Design review of a minibinder against a bacterial UVR domain

A binder at this site on a bacterial UVR domain-containing protein faces a mixed chemical problem. The target's helices place leucines and isoleucines among arginines, lysines and acidic residues, so a partner must cover nonpolar surface while accommodating the charges around it. Every structure and outcome described here reflects how a predictive model sees the interface, and none comes from a laboratory measurement.

Target sequence: MESAIVDLREALRERLAIIHNEDSRRDEVKHIARLRAVSEKIDSLQAALPQPIDPRLKHYLERKSYDKALEYLEANCSGAL

Starting design, a helical minibinder of 68 residues: SREELTEEELSIIEQLFKILGGIDAIDQAFDYIKRIAKSKEEEEKLKKNFKRKFKDKIEKAIRDDLNN

Co-folded model of the target and the binder:
């Protein structure tokens, strides 16, 4: 069982990978569906975060500053294997 | 070369803003326009159309990014 924090970091990595995947962008319908799915996953994981949430992370997630959220998690939550 | 995005193309860009928000939506919209344009001239005309049609959303995205 993985923590919500680890799952959130992986979902943010997945989002960034989809955004930069040029092959994915060739099929706009599927690309948008992938972005929607990962965005909904991030929303669910954010809602499942254990309280209290670090105010910096909370701020980044509320603003949808996902690049900064990922940077924060990679610097501060390196429990991934 | 055409100067306006179709309704289908506008709908795709609206979805990008809804899903991504912020600067990422702008970047993905520019990439999308680059792929659908048949020439560099058409690309520039469609980008102008995009900037006009989504001016408020673009300004909000830039403002939000500056406040992060």
């Amino acid at each position: 069982m993985e923590s919500a924090i680890v799952d959130l970091r992986e979902a943010l990595r997945e989002r960034l990978a989809i955004i930069h995947n040029e092959d994915s962008r060739r099929d706009e319908v599927k690309h948008i569906a992938r972005l929607r799915a990962v965005s909904e996953k991030i929303d669910s994981l954010q809602a499942a975060l254990p309280q209290p949430i670090d105010p910096r992370l909370k701020h980044y997630l509320e603003r949808k500053s996902y690049d900064k959220a990922l940077e924060y998690l990679e610097a501060n939550c390196s429990g991934a294997l | 070369s055409r100067e306006e995005l179709t309704e289908e193309e506008l709908s795709i860009i609206e979805q990008l803003f809804k899903i991504l928000g912020g600067i990422d939506a702008i970047d993905q919209a520019f990439d999308y326009i680059k792929r659908i344009a048949k020439s560099k001239e058409e690309e520039e005309k469609l980008k102008k159309n995009f900037k006009r049609k989504f001016k408020d959303k673009i300004e909000k995205a830039i403002r939000d990014d500056l406040n992060n």

At the start, the binder's first helix lies against target Leu35 and Arg36. Its second helix meets target Arg15, Ile19, Arg25, Glu28 and His31, and its C-terminal end reaches target Arg63, Ser65 and Lys68. Each trial makes one swap in the reference, meaning the best design so far, and is judged against it.

Trial 1 makes the swap L16Y in the first helix, where binder Leu16 only grazes target Ile32 and Leu35. The change is expected to enhance affinity, and it enters the reference. Tyr16 rests against target Glu28, His31, Ile32 and Leu35 and hydrogen bonds to Glu28. The larger ring probably covers surface that leucine could hardly reach.

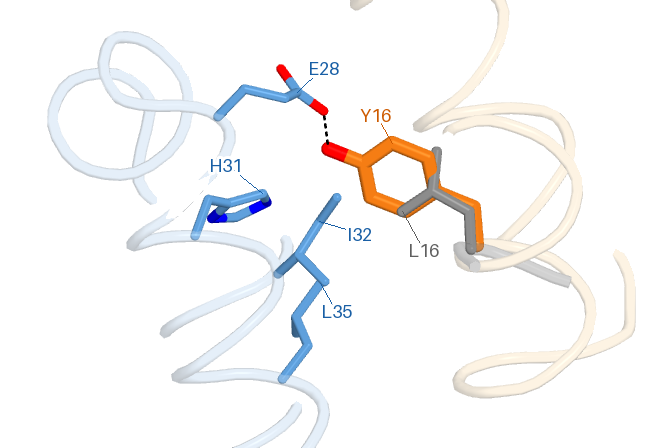
L16Y beside target Glu28, His31, Ile32 and Leu35, with the old side chain gray, the new one orange and target residues blue. Throughout, dashed lines are the polar contacts of just the one model drawn; the text goes by what most predictions agree on, which may be fewer bonds.

Trial 2 tries G21P in the loop after the first helix, where binder Gly21 has no lasting contact with the target. Proline is predicted to destabilize the complex, so glycine stays. Pro21 touches target Lys64 and Tyr66, and binder Asp64 gains a backbone hydrogen bond with target Arg63, but binder Asp24 leaves target Ile19. A stiffer loop may shift the neighboring helix enough to outweigh the gains.

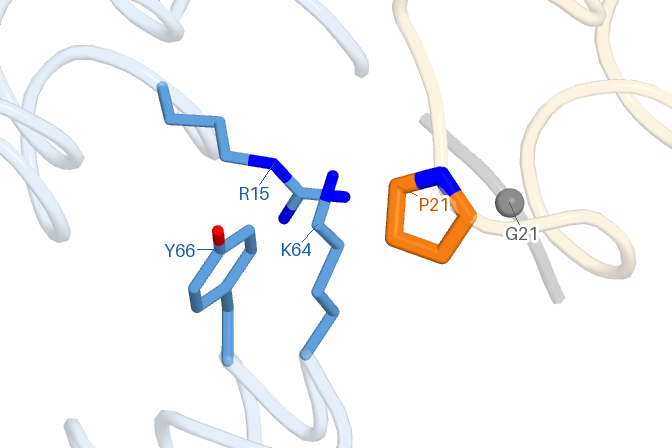
G21P with target Arg15, Lys64 and Tyr66.

In trial 3, I19V shortens binder Ile19, a first-helix residue lying against target Leu35 and Arg36. Predicted affinity is about the same, and the swap is not adopted. Val19 keeps both neighbors and adds a backbone hydrogen bond to target Ser39, while binder Tyr16 no longer rests against target Glu28. The gain and loss may offset each other.

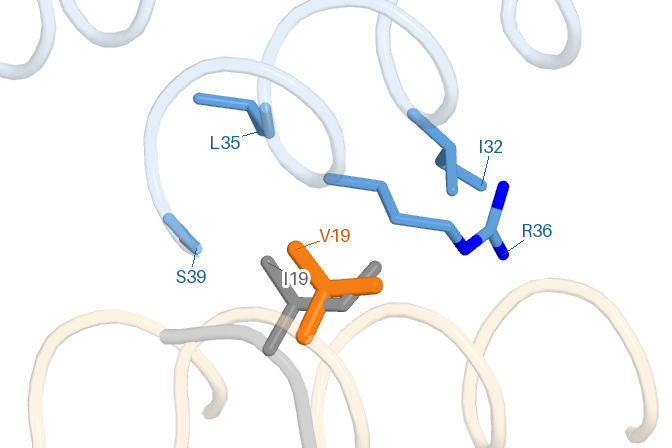
I19V with target Ile32, Leu35, Arg36 and Ser39.

Trial 4 brings D24H to the second helix. Binder Asp24 forms a salt bridge with target Arg15 and touches target Ile19, with the similarly charged target Asp67 nearby. This swap is predicted to stabilize the complex and is carried forward. His24 sits against target Ile19 and Asp67 and hydrogen bonds to the latter. Replacing repulsion with a hydrogen bond appears to be worth more than the Arg15 salt bridge. The gain also survives the loss of binder Tyr16's contacts with target Glu28 and of binder Asp64's salt bridge with target Arg63.

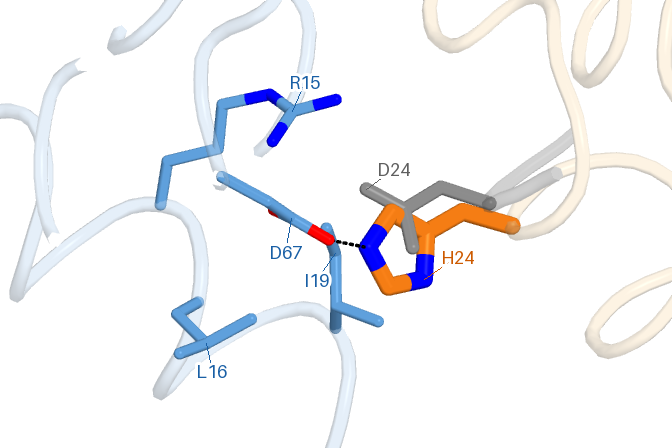
D24H with target Arg15, Leu16, Ile19 and Asp67.

Trial 5 places K55P in the third helix, where binder Lys55 does not regularly meet the target. Affinity is expected to stay much as it is, and the reference keeps lysine. Pro55 makes no persistent contact either. Proline often disrupts helices, but no penalty is evident in this prediction.

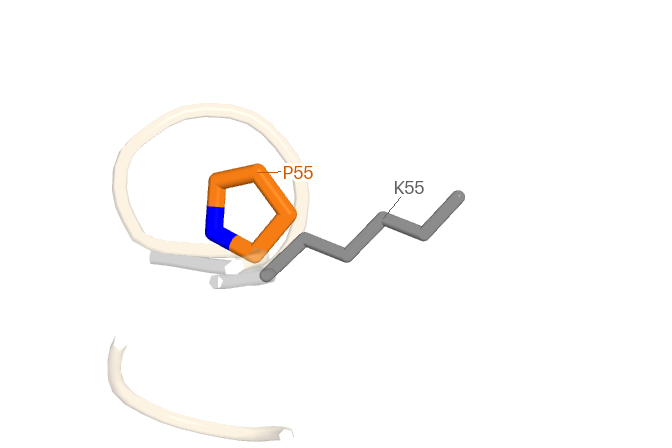
K55P, with no target residue close enough to be drawn.

Trial 6 tests L20F at the end of the first helix, where binder Leu20 nestles against target Ile19 and Leu35. The swap is expected to reduce affinity sharply, and leucine remains. The model cannot place this variant on the target reliably, so there are no new contacts to interpret. One possibility is that the rigid ring is too bulky for the space leucine occupies.

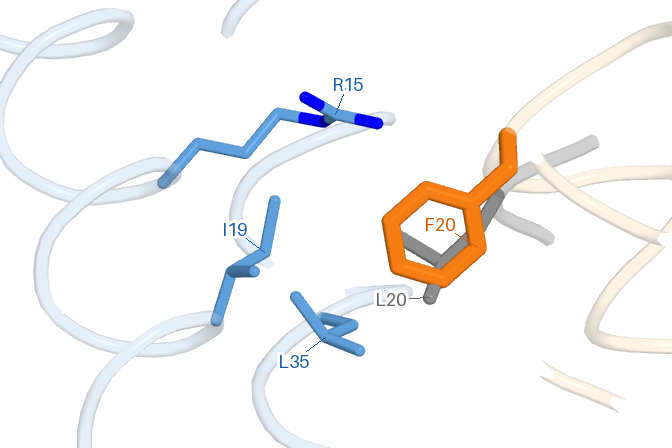
L20F with target Arg15, Ile19 and Leu35.

In trial 7, N67Q lengthens binder Asn67, which brushes target Arg63 from the end of the third helix. The predicted stability of the complex is essentially unchanged, and asparagine is retained. Gln67 hydrogen bonds to Arg63, but such a bond near the chain's end may offer little over contact with water.

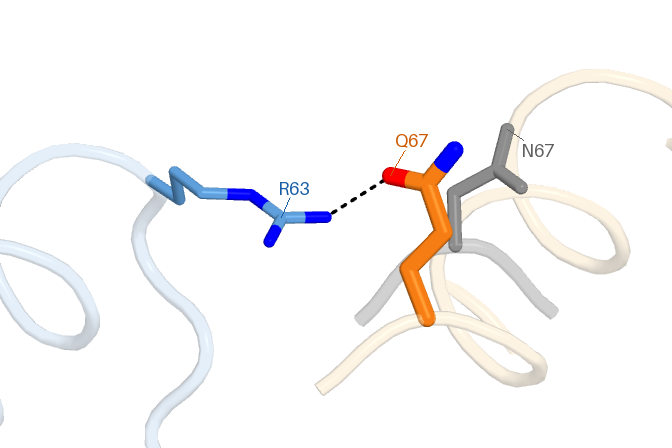
N67Q with target Arg63.

Trial 8 introduces Q15Y in the first helix, where binder Gln15 touches target Ile32 and hydrogen bonds to target Arg36. Tyrosine is predicted to destabilize the complex severely and is not kept. Tyr15 lies against both residues but lacks the hydrogen bond. Binder Ile12 also loses contact with target Glu28, while binder Leu20 gains a backbone hydrogen bond to target Arg15. The ring may both remove a useful polar interaction and displace the helix.

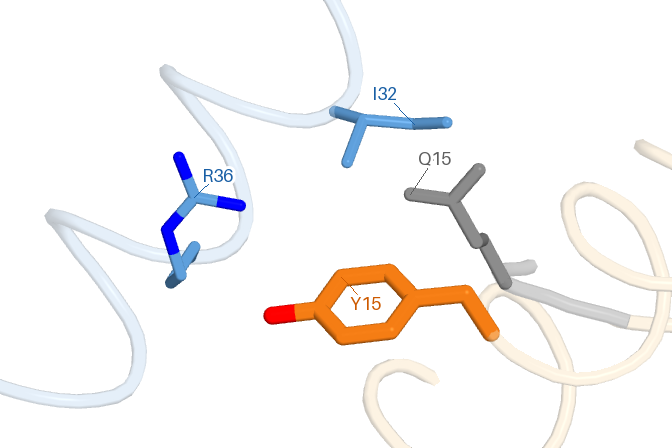
Q15Y with target Ile32 and Arg36.

Trial 9 returns to I19V, now in a reference containing His24. Binder Ile19 still contacts target Leu35 and Arg36. Here the swap is expected to enhance affinity, and it joins the reference. Val19 meets target Ile32 as well as Leu35 and Arg36, and its backbone hydrogen bonds to target Ser39. The smaller side chain may let the helix settle closer. Only D24H separates this background from that of trial 3, which suggests that valine's value depends on position 24.

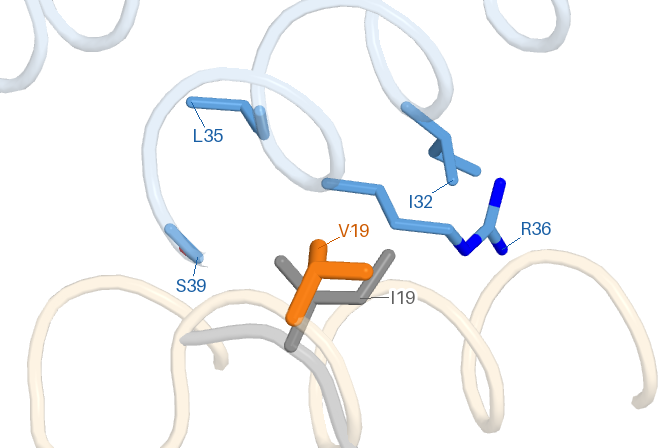
I19V with target Ile32, Leu35, Arg36 and Ser39.

Trial 10 repeats G21P, with binder Gly21 still lacking a regular partner on the target. This time predicted affinity holds about level, and glycine stays. Pro21 touches target Lys64, but binder Tyr16 loses target Leu35, and binder Arg35 comes near the like charge of target Arg25. The contacts do not clearly explain why the earlier penalty disappears.

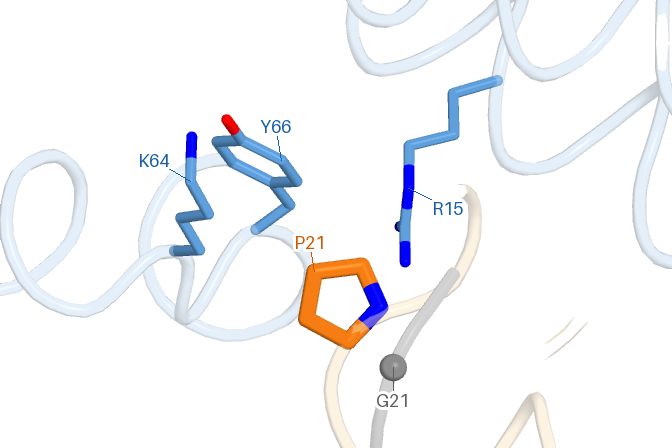
G21P with target Arg15, Lys64 and Tyr66.

In trial 11, V19M replaces binder Val19, which contacts target Ile32, Leu35 and Arg36 and bonds through its backbone to target Ser39. Methionine is expected to reduce affinity, so valine is retained. Met19 keeps only Leu35 and Arg36, and binder Tyr16 comes away from target His31 and Leu35. The longer chain plausibly pushes the first helix outward. New salt bridges from binder Asp27 and Asp64 to target Arg25 and Arg63, respectively, do not compensate, nor does a backbone hydrogen bond from binder Leu20 to target Arg15.

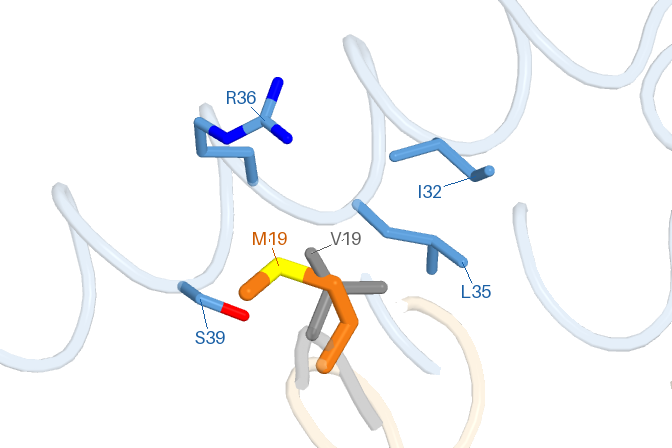
V19M with target Ile32, Leu35, Arg36 and Ser39.

Trial 12 makes T6S in the N-terminal loop, where binder Thr6 has no sustained contact with the target. The complex is predicted to be about as stable as before, and the reference stands. Ser6 likewise finds no partner, so the missing methyl group probably matters little.

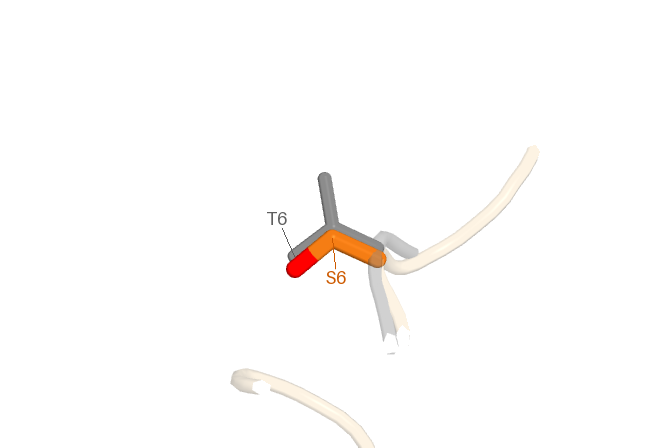
T6S, with no target residue near enough to appear.

Trial 13 applies K51R to binder Lys51, a third-helix residue outside the interface. No appreciable change in affinity is expected, and lysine stays. Arg51 preserves the positive charge and also remains unengaged, which is consistent with that result.

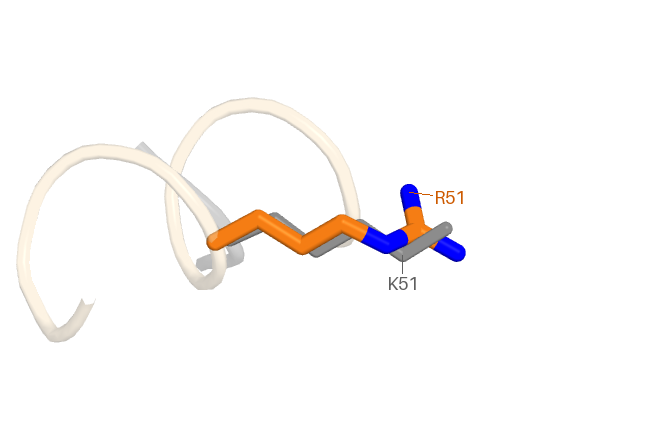
K51R, with no target residue within drawing range.

Trial 14 tries D31T in the second helix, where binder Asp31 forms a salt bridge with target Arg25. The swap is predicted to destabilize the complex and is set aside. Thr31 hydrogen bonds to Arg25, and binder Asp27 picks up a salt bridge to the same arginine. A neutral hydroxyl seems a poor substitute for the carboxylate at position 31, even with another acid helping.

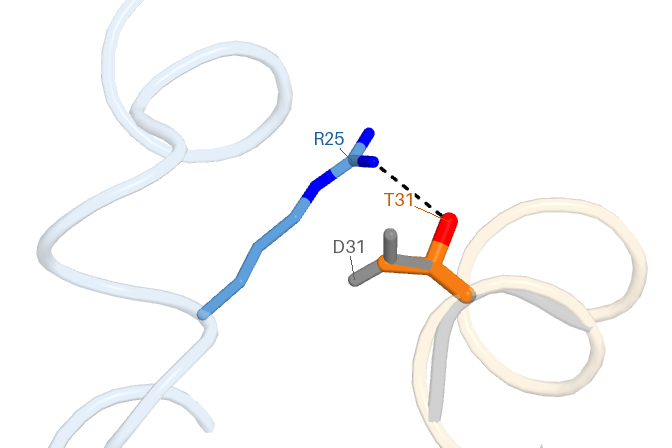
D31T with target Arg25.

In trial 15, N49D puts a negative charge on the third helix, where binder Asn49 has no consistent contact with the target. Expected affinity hardly moves, and the reference is unchanged. Asp49 also stays out of the interface, presumably too far from the target's basic residues to matter.

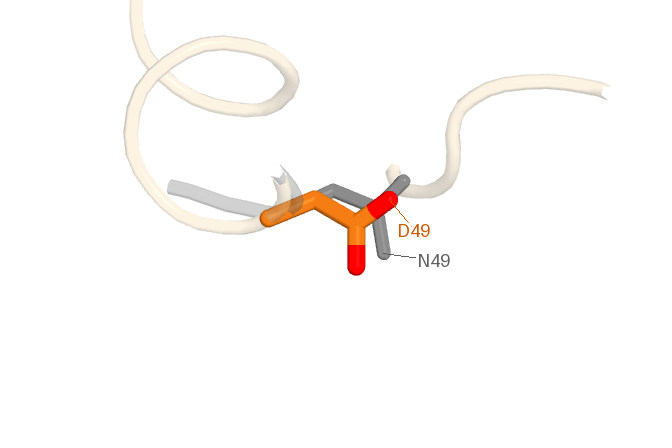
N49D, with no target residue close enough to show.

Trial 16 makes Q28Y in the second helix. Binder Gln28 hydrogen bonds to the backbone of target Ile19 and to target Arg25 and His31, and it lies against Arg25. A large reduction in affinity is expected, so glutamine remains. Tyr28 touches all of these residues and keeps the bonds to Ile19 and His31, but loses the one to Arg25. Binder Tyr16 trades target His31 and Leu35 for contact and a hydrogen bond with target Glu28, which binder Ile12 leaves, and binder Leu20 gains a backbone hydrogen bond to target Arg15. Accommodating the ring probably unseats the first helix.

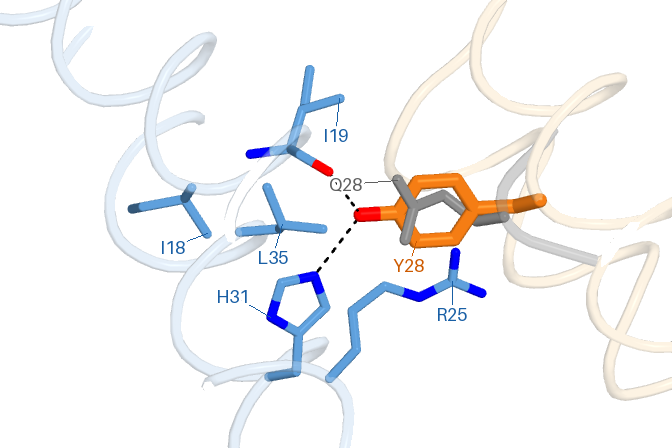
Q28Y with target Ile18, Ile19, Arg25, His31 and Leu35.

The best design overall is the reference established in trial 9. It carries L16Y, D24H and I19V, which together are expected to enhance affinity greatly over the start, and its interface is modelled with confidence.

Final design: SREELTEEELSIIEQYFKVLGGIHAIDQAFDYIKRIAKSKEEEEKLKKNFKRKFKDKIEKAIRDDLNN

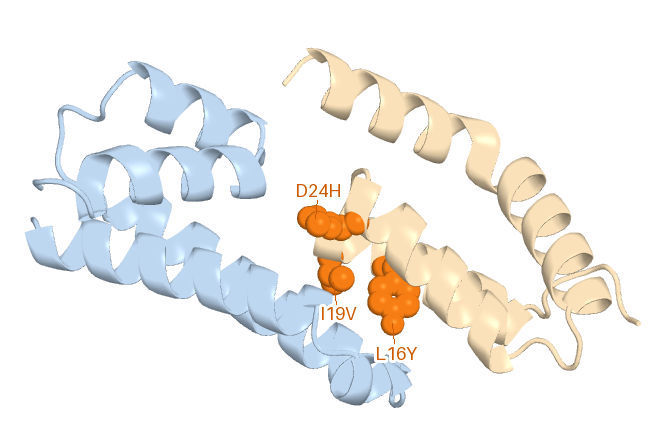
The final complex, with the target pale blue, the binder pale orange and side chains that differ from the start as orange spheres.

The predictions favor a binder whose first helix fits closely over target Ile19, Ile32 and Leu35. On the binder, that means tyrosine at position 16, reaching target His31, Ile32 and Leu35, and leucine at 20. Compact valine is preferred at 19, at least when position 24 holds histidine, which offers target Asp67 a hydrogen bond in place of a like charge.

Around this core, the predictions favor binder Gln15 beside target Ile32, Gln28 bonding to target Arg25, His31 and the Ile19 backbone, and acidic Asp31 paired with Arg25. Binder Ile12, Tyr32 and Arg35 meet target Glu28, and Asn68 bonds to target Arg63 and Ser65, though no trial tests these positions. The swaps at binder positions 6, 49, 51, 55 and 67 make little predicted difference, and proline at 21 is neutral at best. The changes to avoid are methionine at 19, loss of the acid at 31 and, above all, the aromatic rings tried at 15, 20 and 28. Added bulk is favored where the old side chain falls short of the target, and disfavored at the tested positions where it already fits.